# Designing an antibody Fv against a DUF411 protein

The target is a DUF411 domain-containing protein from Azospirillaceae.

Target sequence: MRTDAMRSFKTLALALALTTPAGAFAATLHKTPGCGCCEDHAEHLRQNGIAVTSVESPDLDRLRAAHGVPEELVGCHMLEIDGYVVEGHVSARTIKRLLAERPAVKGISMPGMPTGSPGMGGPKTEPFVIHSFGGADGQAVYEVE

Starting Fv, with its heavy (H:) and light (L:) chains each numbered sequentially: VH: EVQLVESGGGLIQPGGSLRLSCVVSGFTVSKNVMSWIRQAPGKGLEWVSVIRLNGGTSYADSVKGRFTISRDSSQNTLYLQMNSLRAEDTAVYYCARSGTKIDAWGQGTLVTVSS VL: DIQMTQSPSPLSASVGDRVTITCQASQDIILFLNWYQQKPGKAPKLLIHDADILEAGVPSRFSGSGSGTDFTFTISSLQPEDIATYYCQQTSSDSYTFGGGTKVEIK

The two are predicted to dock like this:
Amino acid sequence: MRTDAMRSFKTLALALALTTPAGAFAATLHKTPGCGCCEDHAEHLRQNGIAVTSVESPDLDRLRAAHGVPEELVGCHMLEIDGYVVEGHVSARTIKRLLAERPAVKGISMPGMPTGSPGMGGPKTEPFVIHSFGGADGQAVYEVE
Amino acid sequence: EVQLVESGGGLIQPGGSLRLSCVVSGFTVSKNVMSWIRQAPGKGLEWVSVIRLNGGTSYADSVKGRFTISRDSSQNTLYLQMNSLRAEDTAVYYCARSGTKIDAWGQGTLVTVSS
Amino acid sequence: DIQMTQSPSPLSASVGDRVTITCQASQDIILFLNWYQQKPGKAPKLLIHDADILEAGVPSRFSGSGSGTDFTFTISSLQPEDIATYYCQQTSSDSYTFGGGTKVEIK
Repeated sequence: MRTDAMRSFKTLALALALTTPAGAFAATLHKTPGCGCCEDHAEHLRQNGIAVTSVESPDLDRLRAAHGVPEELVGCHMLEIDGYVVEGHVSARTIKRLLAERPAVKGISMPGMPTGSPGMGGPKTEPFVIHSFGGADGQAVYEVE
Repeated sequence: EVQLVESGGGLIQPGGSLRLSCVVSGFTVSKNVMSWIRQAPGKGLEWVSVIRLNGGTSYADSVKGRFTISRDSSQNTLYLQMNSLRAEDTAVYYCARSGTKIDAWGQGTLVTVSS
Repeated sequence: DIQMTQSPSPLSASVGDRVTITCQASQDIILFLNWYQQKPGKAPKLLIHDADILEAGVPSRFSGSGSGTDFTFTISSLQPEDIATYYCQQTSSDSYTFGGGTKVEIK
């Protein structure tokens, strides 16, 4: 990395993290334009102590590929938090487990948009399986909600 | 059967150093979040340190810069290196399997810091 | 570090009494609070995790409630074997701080 543009980009990302209140986790949620359930999920996270900034990303699939999200684990949106990638409607509880345990993985995913998951309407009718990815063991079940 | 066995406690003068060991069986130390918790005689529990799955560590403010948590997967052992010991570090030190909850504890090893 | 304030300490009650212990966090910890029982000369034992989830094998007379900063631990009918010190613990942050403990004694 030898360009001033790369240094400026990294500096901007750090400045956003510095505005986070003490004791809160700062996160960036990448969503497609007009995603209501994405914003409802962001509000769930905010109410549970995660300071979320929502960013519209029209080419979200390219961003997922750059962050190593496997195609079979694609969910609704992508969260970046404290060095981890969280794909889909993962609960604040599971995200807090991730940050407490800090497994040697790239991230976790709840694929799709399961009914009753955080930010989605309707009743919960099935267990929510959250997968880890980008670790030495490949993909594995991380949590069942 | 899950077991955690602490050792290395004893009497030490202020300013001294000790290294505590915790040999675990029934699970792999590097595949679990591990903590040290201490309890001064007649007092409450105090969390001391944690080592997480990726090797990241955190410490209580009272011990930062003086204590170091580490692990050795080949010996299935957790360690606590304690430097610059003070009288207020006198406690029973517990090894624990942790994470979002502590579901396994050792029986503890006594560290006494006295001149 | 998040401070955990626990009350009362100590507590005396009769067999059959409802016992209530409170725990207050210095900041919002949502539901990430555990309760432990420690009998004299023993290591602590986990009773309740995530505010209100009872560990397997723990008697149903034990319960927990609360969220945010204020949490309650209840023994619905105190038994002689419940003589112990009870601790709350937060796991919301990078530190895992404990409350000061509540020693429960039988009158």

Every structure and binding outcome we look at is a computer prediction, not a measurement.

## 1. L:D94Y

As a variant of the running best, which for now is the starting design, L:D94Y is predicted to be a weaker binder of the target. It replaces a small acid in CDR-L3 with a large aromatic. Neither design settles into a reliable pose, so we have no contacts to explain the drop.

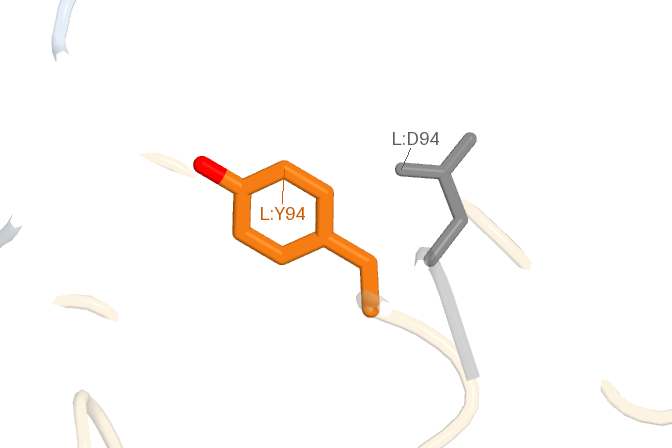
L:D94Y, with the old binder overlaid on the new pose and no target residue near enough to draw; close-ups show old side chains in gray, new ones in orange and the target in blue. Throughout, dashed lines are the polar contacts of just the one model drawn; the discussion ignores those that don't recur across predictions.

## 2. L:D50S and L:Y96H

Introduced into this binder, L:D50S and L:Y96H are a predicted setback for binding. CDR-L2 loses a negative charge, and CDR-L3 gets a smaller, more polar ring. The pose stays uncertain, and we cannot divide the blame between them.

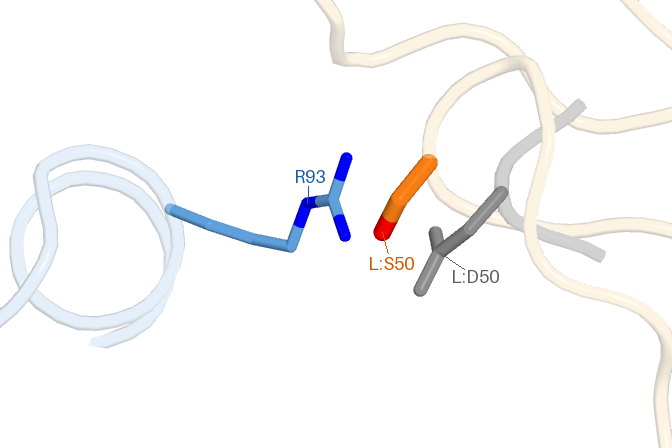
L:D50S beside target R93.

## 3. H:L53N and L:D50Y

Here's what H:L53N and L:D50Y do to this binder: they lower its predicted affinity. A hydrophobic side chain in CDR-H2 turns polar, while the CDR-L2 acid turns aromatic. Again, there is no dependable interface to interpret.

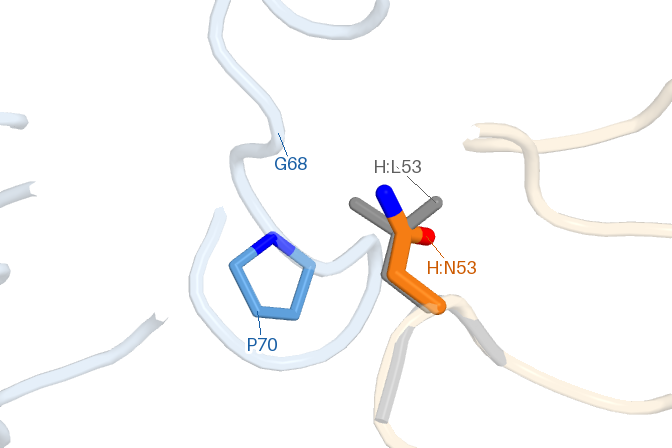
H:L53N near target G68 and P70, with the old binder overlaid on the new pose.

## 4. H:R52L and H:N54T

H:R52L and H:N54T, when compared with the running best, produce looser binding in the model. Both sit in CDR-H2, where one removes a positive charge and the other swaps an amide for a branched alcohol. With the pose unresolved, the cause remains open.

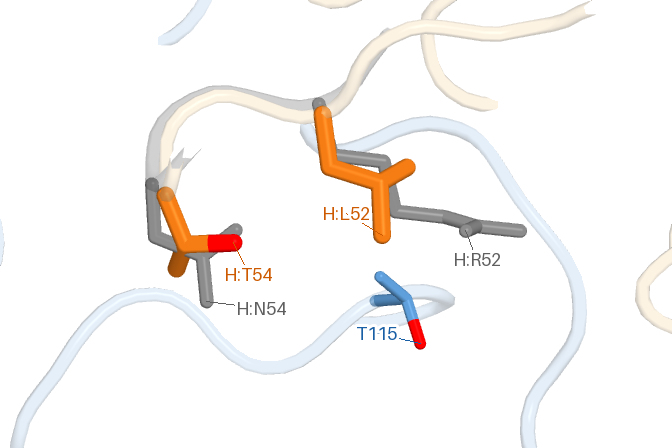
H:R52L and H:N54T with target T115, the old binder overlaid on the new pose.

## 5. L:D50L

The L:D50L variant is expected to show weaker binding than the running best. We have now seen serine, tyrosine and leucine here, each in a less favorable design, and this time the mutation stands alone. That hints that the acid is useful, though no trustworthy pose tells us why.

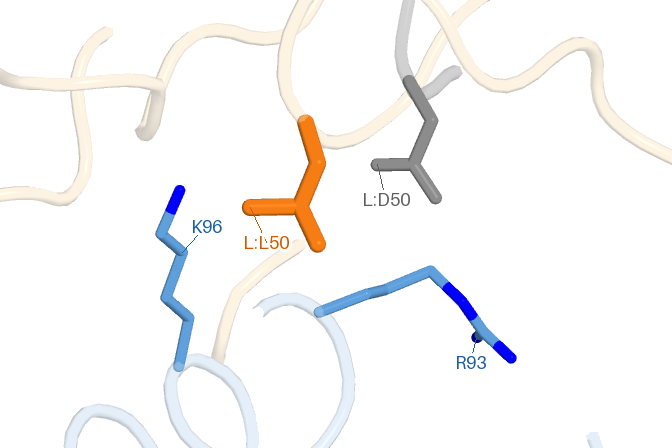
L:D50L beside target R93 and K96.

## 6. H:L53F

In the prediction, H:L53F appears to compromise binding. This CDR-H2 position stays hydrophobic but grows bulkier, and the Fv still finds no definite placement. Contacts cannot account for the result, and the starting design remains the running best.

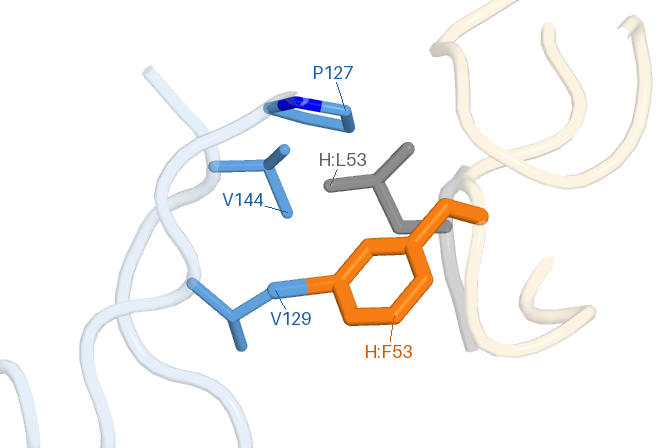
H:L53F near target P127, V129 and V144, with the old binder overlaid on the new pose.

## 7. H:R52Y and L:Y96R

As a variant of the running best, the Fv with H:R52Y and L:Y96R is predicted to be a much stronger binder. Now we have a credible pose. H:Y52 lies against target A100, E101 and R102, where a helix runs into a loop, and L:R96 hydrogen-bonds to the backbone of target A100.

The chemistry is plausible. Tyrosine offers a broad face without putting a positive charge next to target R102, and arginine suits the exposed carbonyls at a helix end. We cannot credit either mutation alone, and both go forward in the new running best.

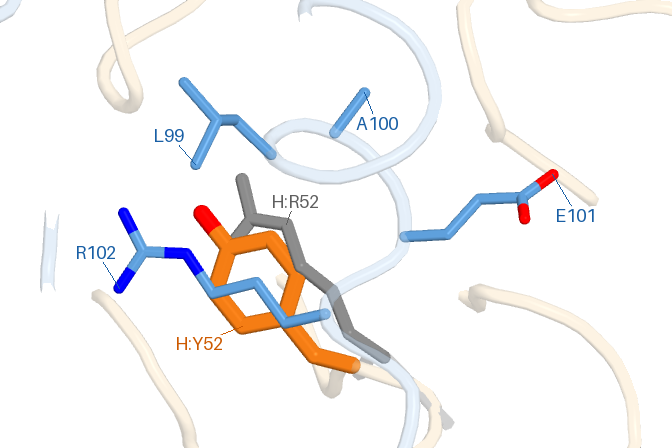
H:R52Y beside target L99, A100, E101 and R102.

## 8. L:D94Y

Introduced into this updated binder, L:D94Y is a major predicted setback. This time we can see what the aspartate does: it forms a salt bridge with target R102. Tyrosine cannot supply that charge, which may be why the variant no longer docks convincingly.

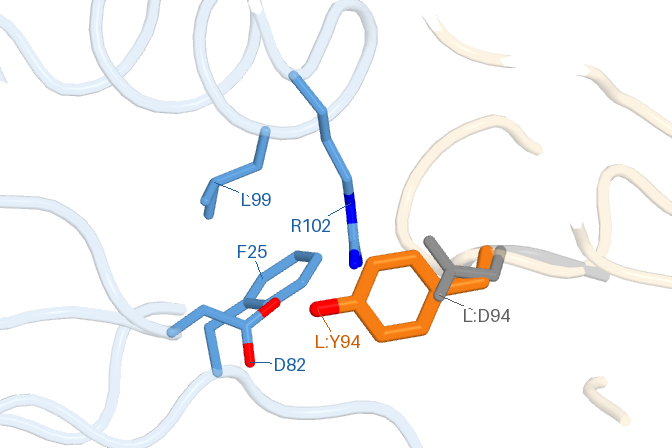
L:D94Y with target F25, D82, L99 and R102, the variant overlaid on the earlier design's pose.

## 9. H:L53V

Here's what H:L53V does to this binder: it sharply lowers the computed affinity. H:L53 makes a backbone-to-backbone hydrogen bond with target E101 and rests against E101 and P103. With valine, the pose becomes unreliable. Since phenylalanine also fared poorly earlier, I infer that this position needs leucine's shape as well as its hydrophobicity.

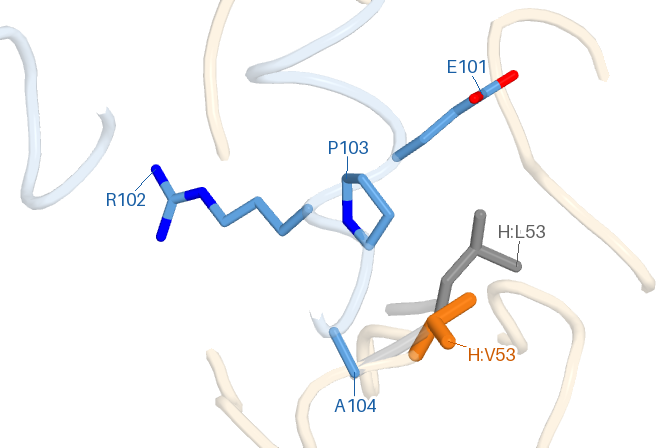
H:L53V beside target E101, R102, P103 and A104.

## 10. H:L53V and L:S92D

H:L53V and L:S92D, when compared with the running best, produce much looser modelled binding. L:S92, in CDR-L3, only grazes target F25 and K96. An acid could in principle pair with that lysine, but no clear pose emerges. Valine alone already has this effect, so we learn only that L:S92D does not rescue it.

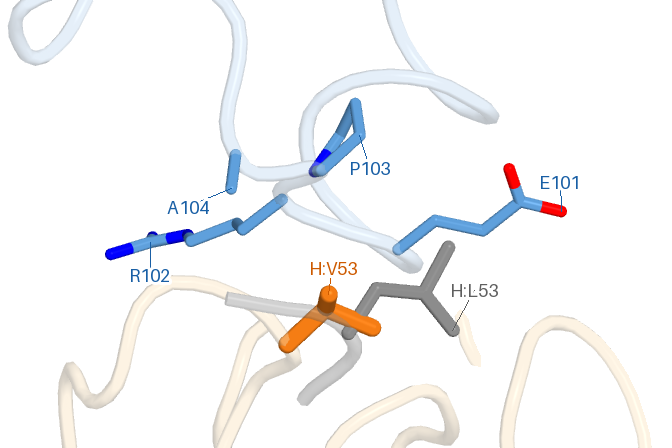
H:L53V, from the double variant, beside target E101, R102, P103 and A104.

## 11. H:T100I and L:F32Y

The variant with H:T100I and L:F32Y is expected to show far weaker binding than the running best. Both original residues meet the target helix, H:T100 in CDR-H3 against R97 and L:F32 in CDR-L1 against K96. One mutation removes a hydroxyl, the other adds one, and the defined pose is lost. This variant cannot tell us which is responsible.

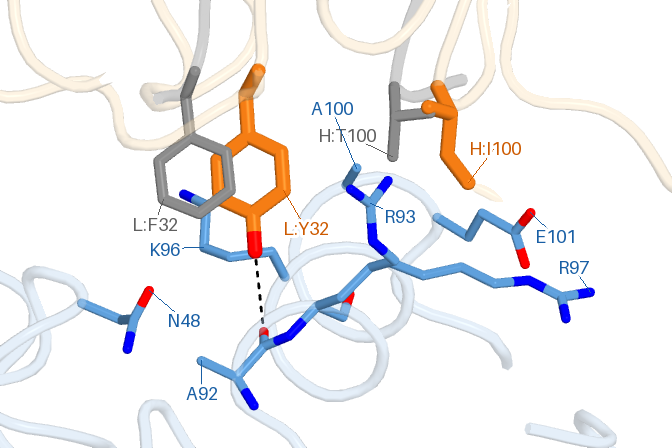
H:T100I and L:F32Y among target residues including R93, K96, R97 and A100.

## 12. H:T100P

According to the model, H:T100P appears to compromise binding severely. Threonine leans on target R97, while the proline variant has no secure placement. Proline restricts the backbone and lacks an amide hydrogen, so it may distort CDR-H3.

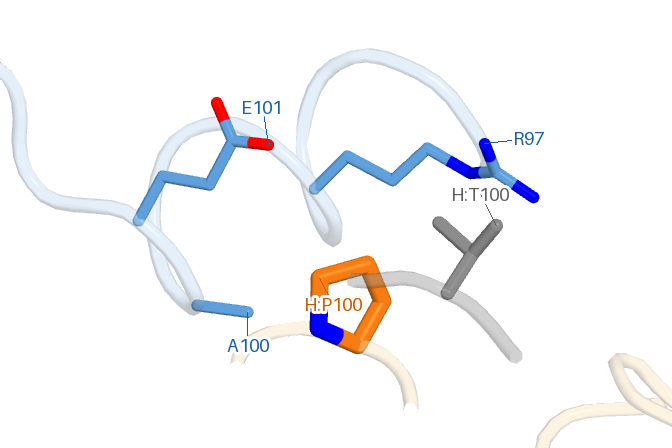
H:T100P beside target R97, A100 and E101.

## 13. L:I29N

As a variant of the running best, L:I29N is predicted to be a much stronger binder. The isoleucine, in CDR-L1, has no lasting contact with the target, whereas asparagine touches target G23 in a loop.

But notice that the pose also shifts. L:I30 leaves target N48, and L:L31 settles against target K96, L99 and A100. The gain may therefore come largely from reseating CDR-L1, so that its leucine meets a nonpolar patch on the helix. L:I29N joins the running best.

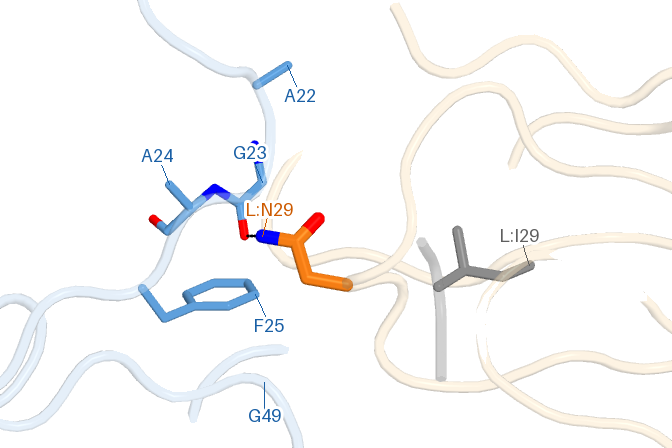
L:I29N near target A22, G23, A24, F25 and G49, with the old binder overlaid on the new pose.

## 14. H:V33L

Introduced into this binder, H:V33L is a computed setback for binding. Valine and leucine at this CDR-H1 position both touch target E101, so the contacts do not explain the loss. The longer side chain may simply fit less comfortably.

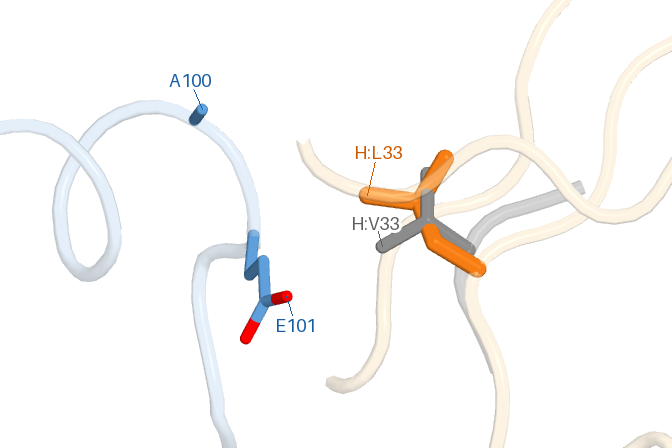
H:V33L beside target A100 and E101.

## 15. H:T100I

Here's what H:T100I does to this binder: it keeps predicted affinity about the same. Isoleucine meets target R97 just as threonine does. Both branch at the beta carbon, so shape seems to matter more than the hydroxyl. This casts suspicion on L:F32Y in variant 11, although that background lacked L:I29N. The running best keeps its threonine.

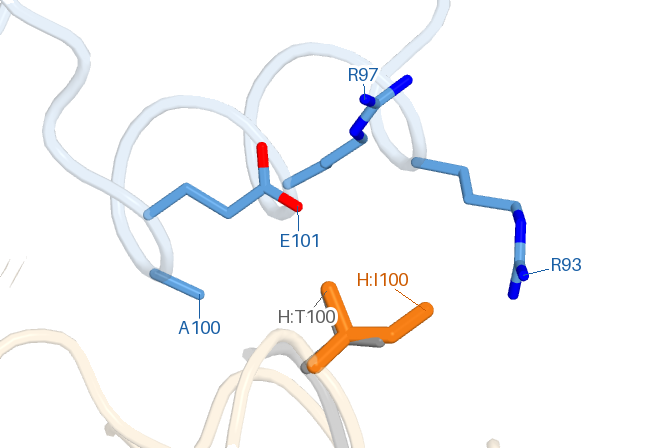
H:T100I beside target R93, R97, A100 and E101.

## 16. H:N54L

H:N54L, when compared with the running best, produces much looser predicted binding. Leucine keeps the backbone hydrogen bond with target R102 and the contact with A104, but it no longer nestles against R102. Across the interface, L:S93 also loses touch with target F25. A small polar amide apparently suits this spot beside the arginine better than a hydrocarbon does.

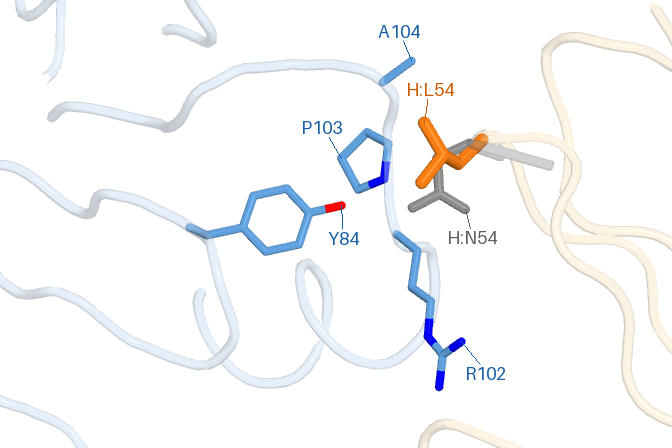
H:N54L beside target Y84, R102, P103 and A104.

## 17. H:S58I and L:L31F

The variant with H:S58I and L:L31F is expected to show far weaker binding than the running best. H:S58, in CDR-H2, only brushes target R102, and isoleucine holds no consistent contact. The larger change is in CDR-L1, where L:F31 keeps target K96 but trades F25, L99 and A100 for N48 and G49.

As the pose shifts, L:F32 comes off target R97, and L:S93 loses both its contact with F25 and its hydrogen bond to R102. The ring may be too large for the leucine's niche, but with two mutations that remains a guess.

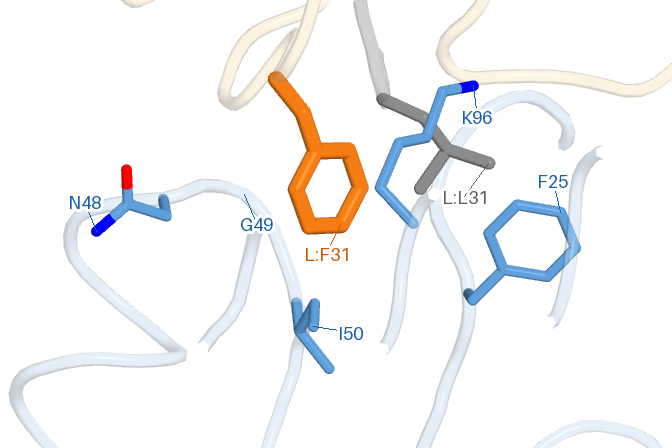
L:L31F near target F25, N48, G49, I50 and K96, with the old binder overlaid on the new pose.

## What this target wants

The best design overall is variant 13, carrying H:R52Y, L:Y96R and L:I29N. It has a well-defined modelled interface and is predicted to bind far better than the starting Fv.

Final sequence: VH: EVQLVESGGGLIQPGGSLRLSCVVSGFTVSKNVMSWIRQAPGKGLEWVSVIYLNGGTSYADSVKGRFTISRDSSQNTLYLQMNSLRAEDTAVYYCARSGTKIDAWGQGTLVTVSS VL: DIQMTQSPSPLSASVGDRVTITCQASQDNILFLNWYQQKPGKAPKLLIHDADILEAGVPSRFSGSGSGTDFTFTISSLQPEDIATYYCQQTSSDSRTFGGGTKVEIK

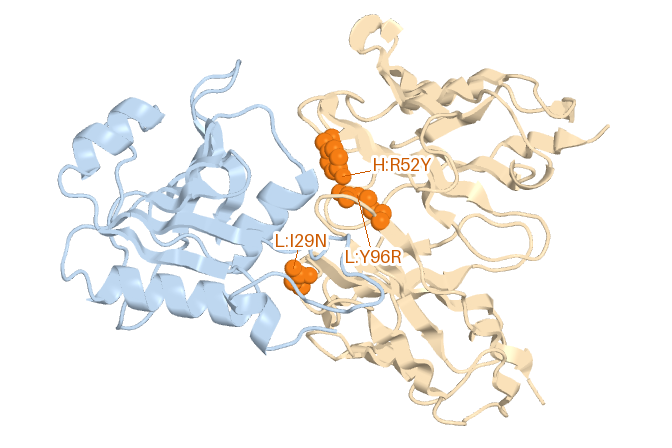
The final complex, with the target in pale blue, the binder in pale orange and side chains that differ from the start as orange spheres.

The predictions favor gripping the target's helix from R93 to E101 and the loop that follows. On the heavy chain, they favor aromatic H:Y52 against target E101 and R102, with aliphatic H:L53 and polar H:N54 making backbone hydrogen bonds to those two residues. Compact H:V33 suits target E101, and either threonine or isoleucine at H:100 suits R97.

On the light chain, they favor polar L:N29 by target G23, L:L31 on the patch formed by F25, K96, L99 and A100, and L:F32 along the helix. L:S93 touches target F25 and hydrogen-bonds to R102. Charge has its place too: L:R96 bonds to the backbone of target A100, and L:D50 forms a salt bridge with R93, which may explain why replacing it never helped. L:D94 looks worth keeping, although its earlier salt bridge is not among the final contacts.

The predictions disfavor replacing those acids, resizing H:L53, putting leucine at H:33 or H:54, and putting proline at H:100. They also suggest caution with L:L31F and L:F32Y, though we only ever see those alongside another mutation.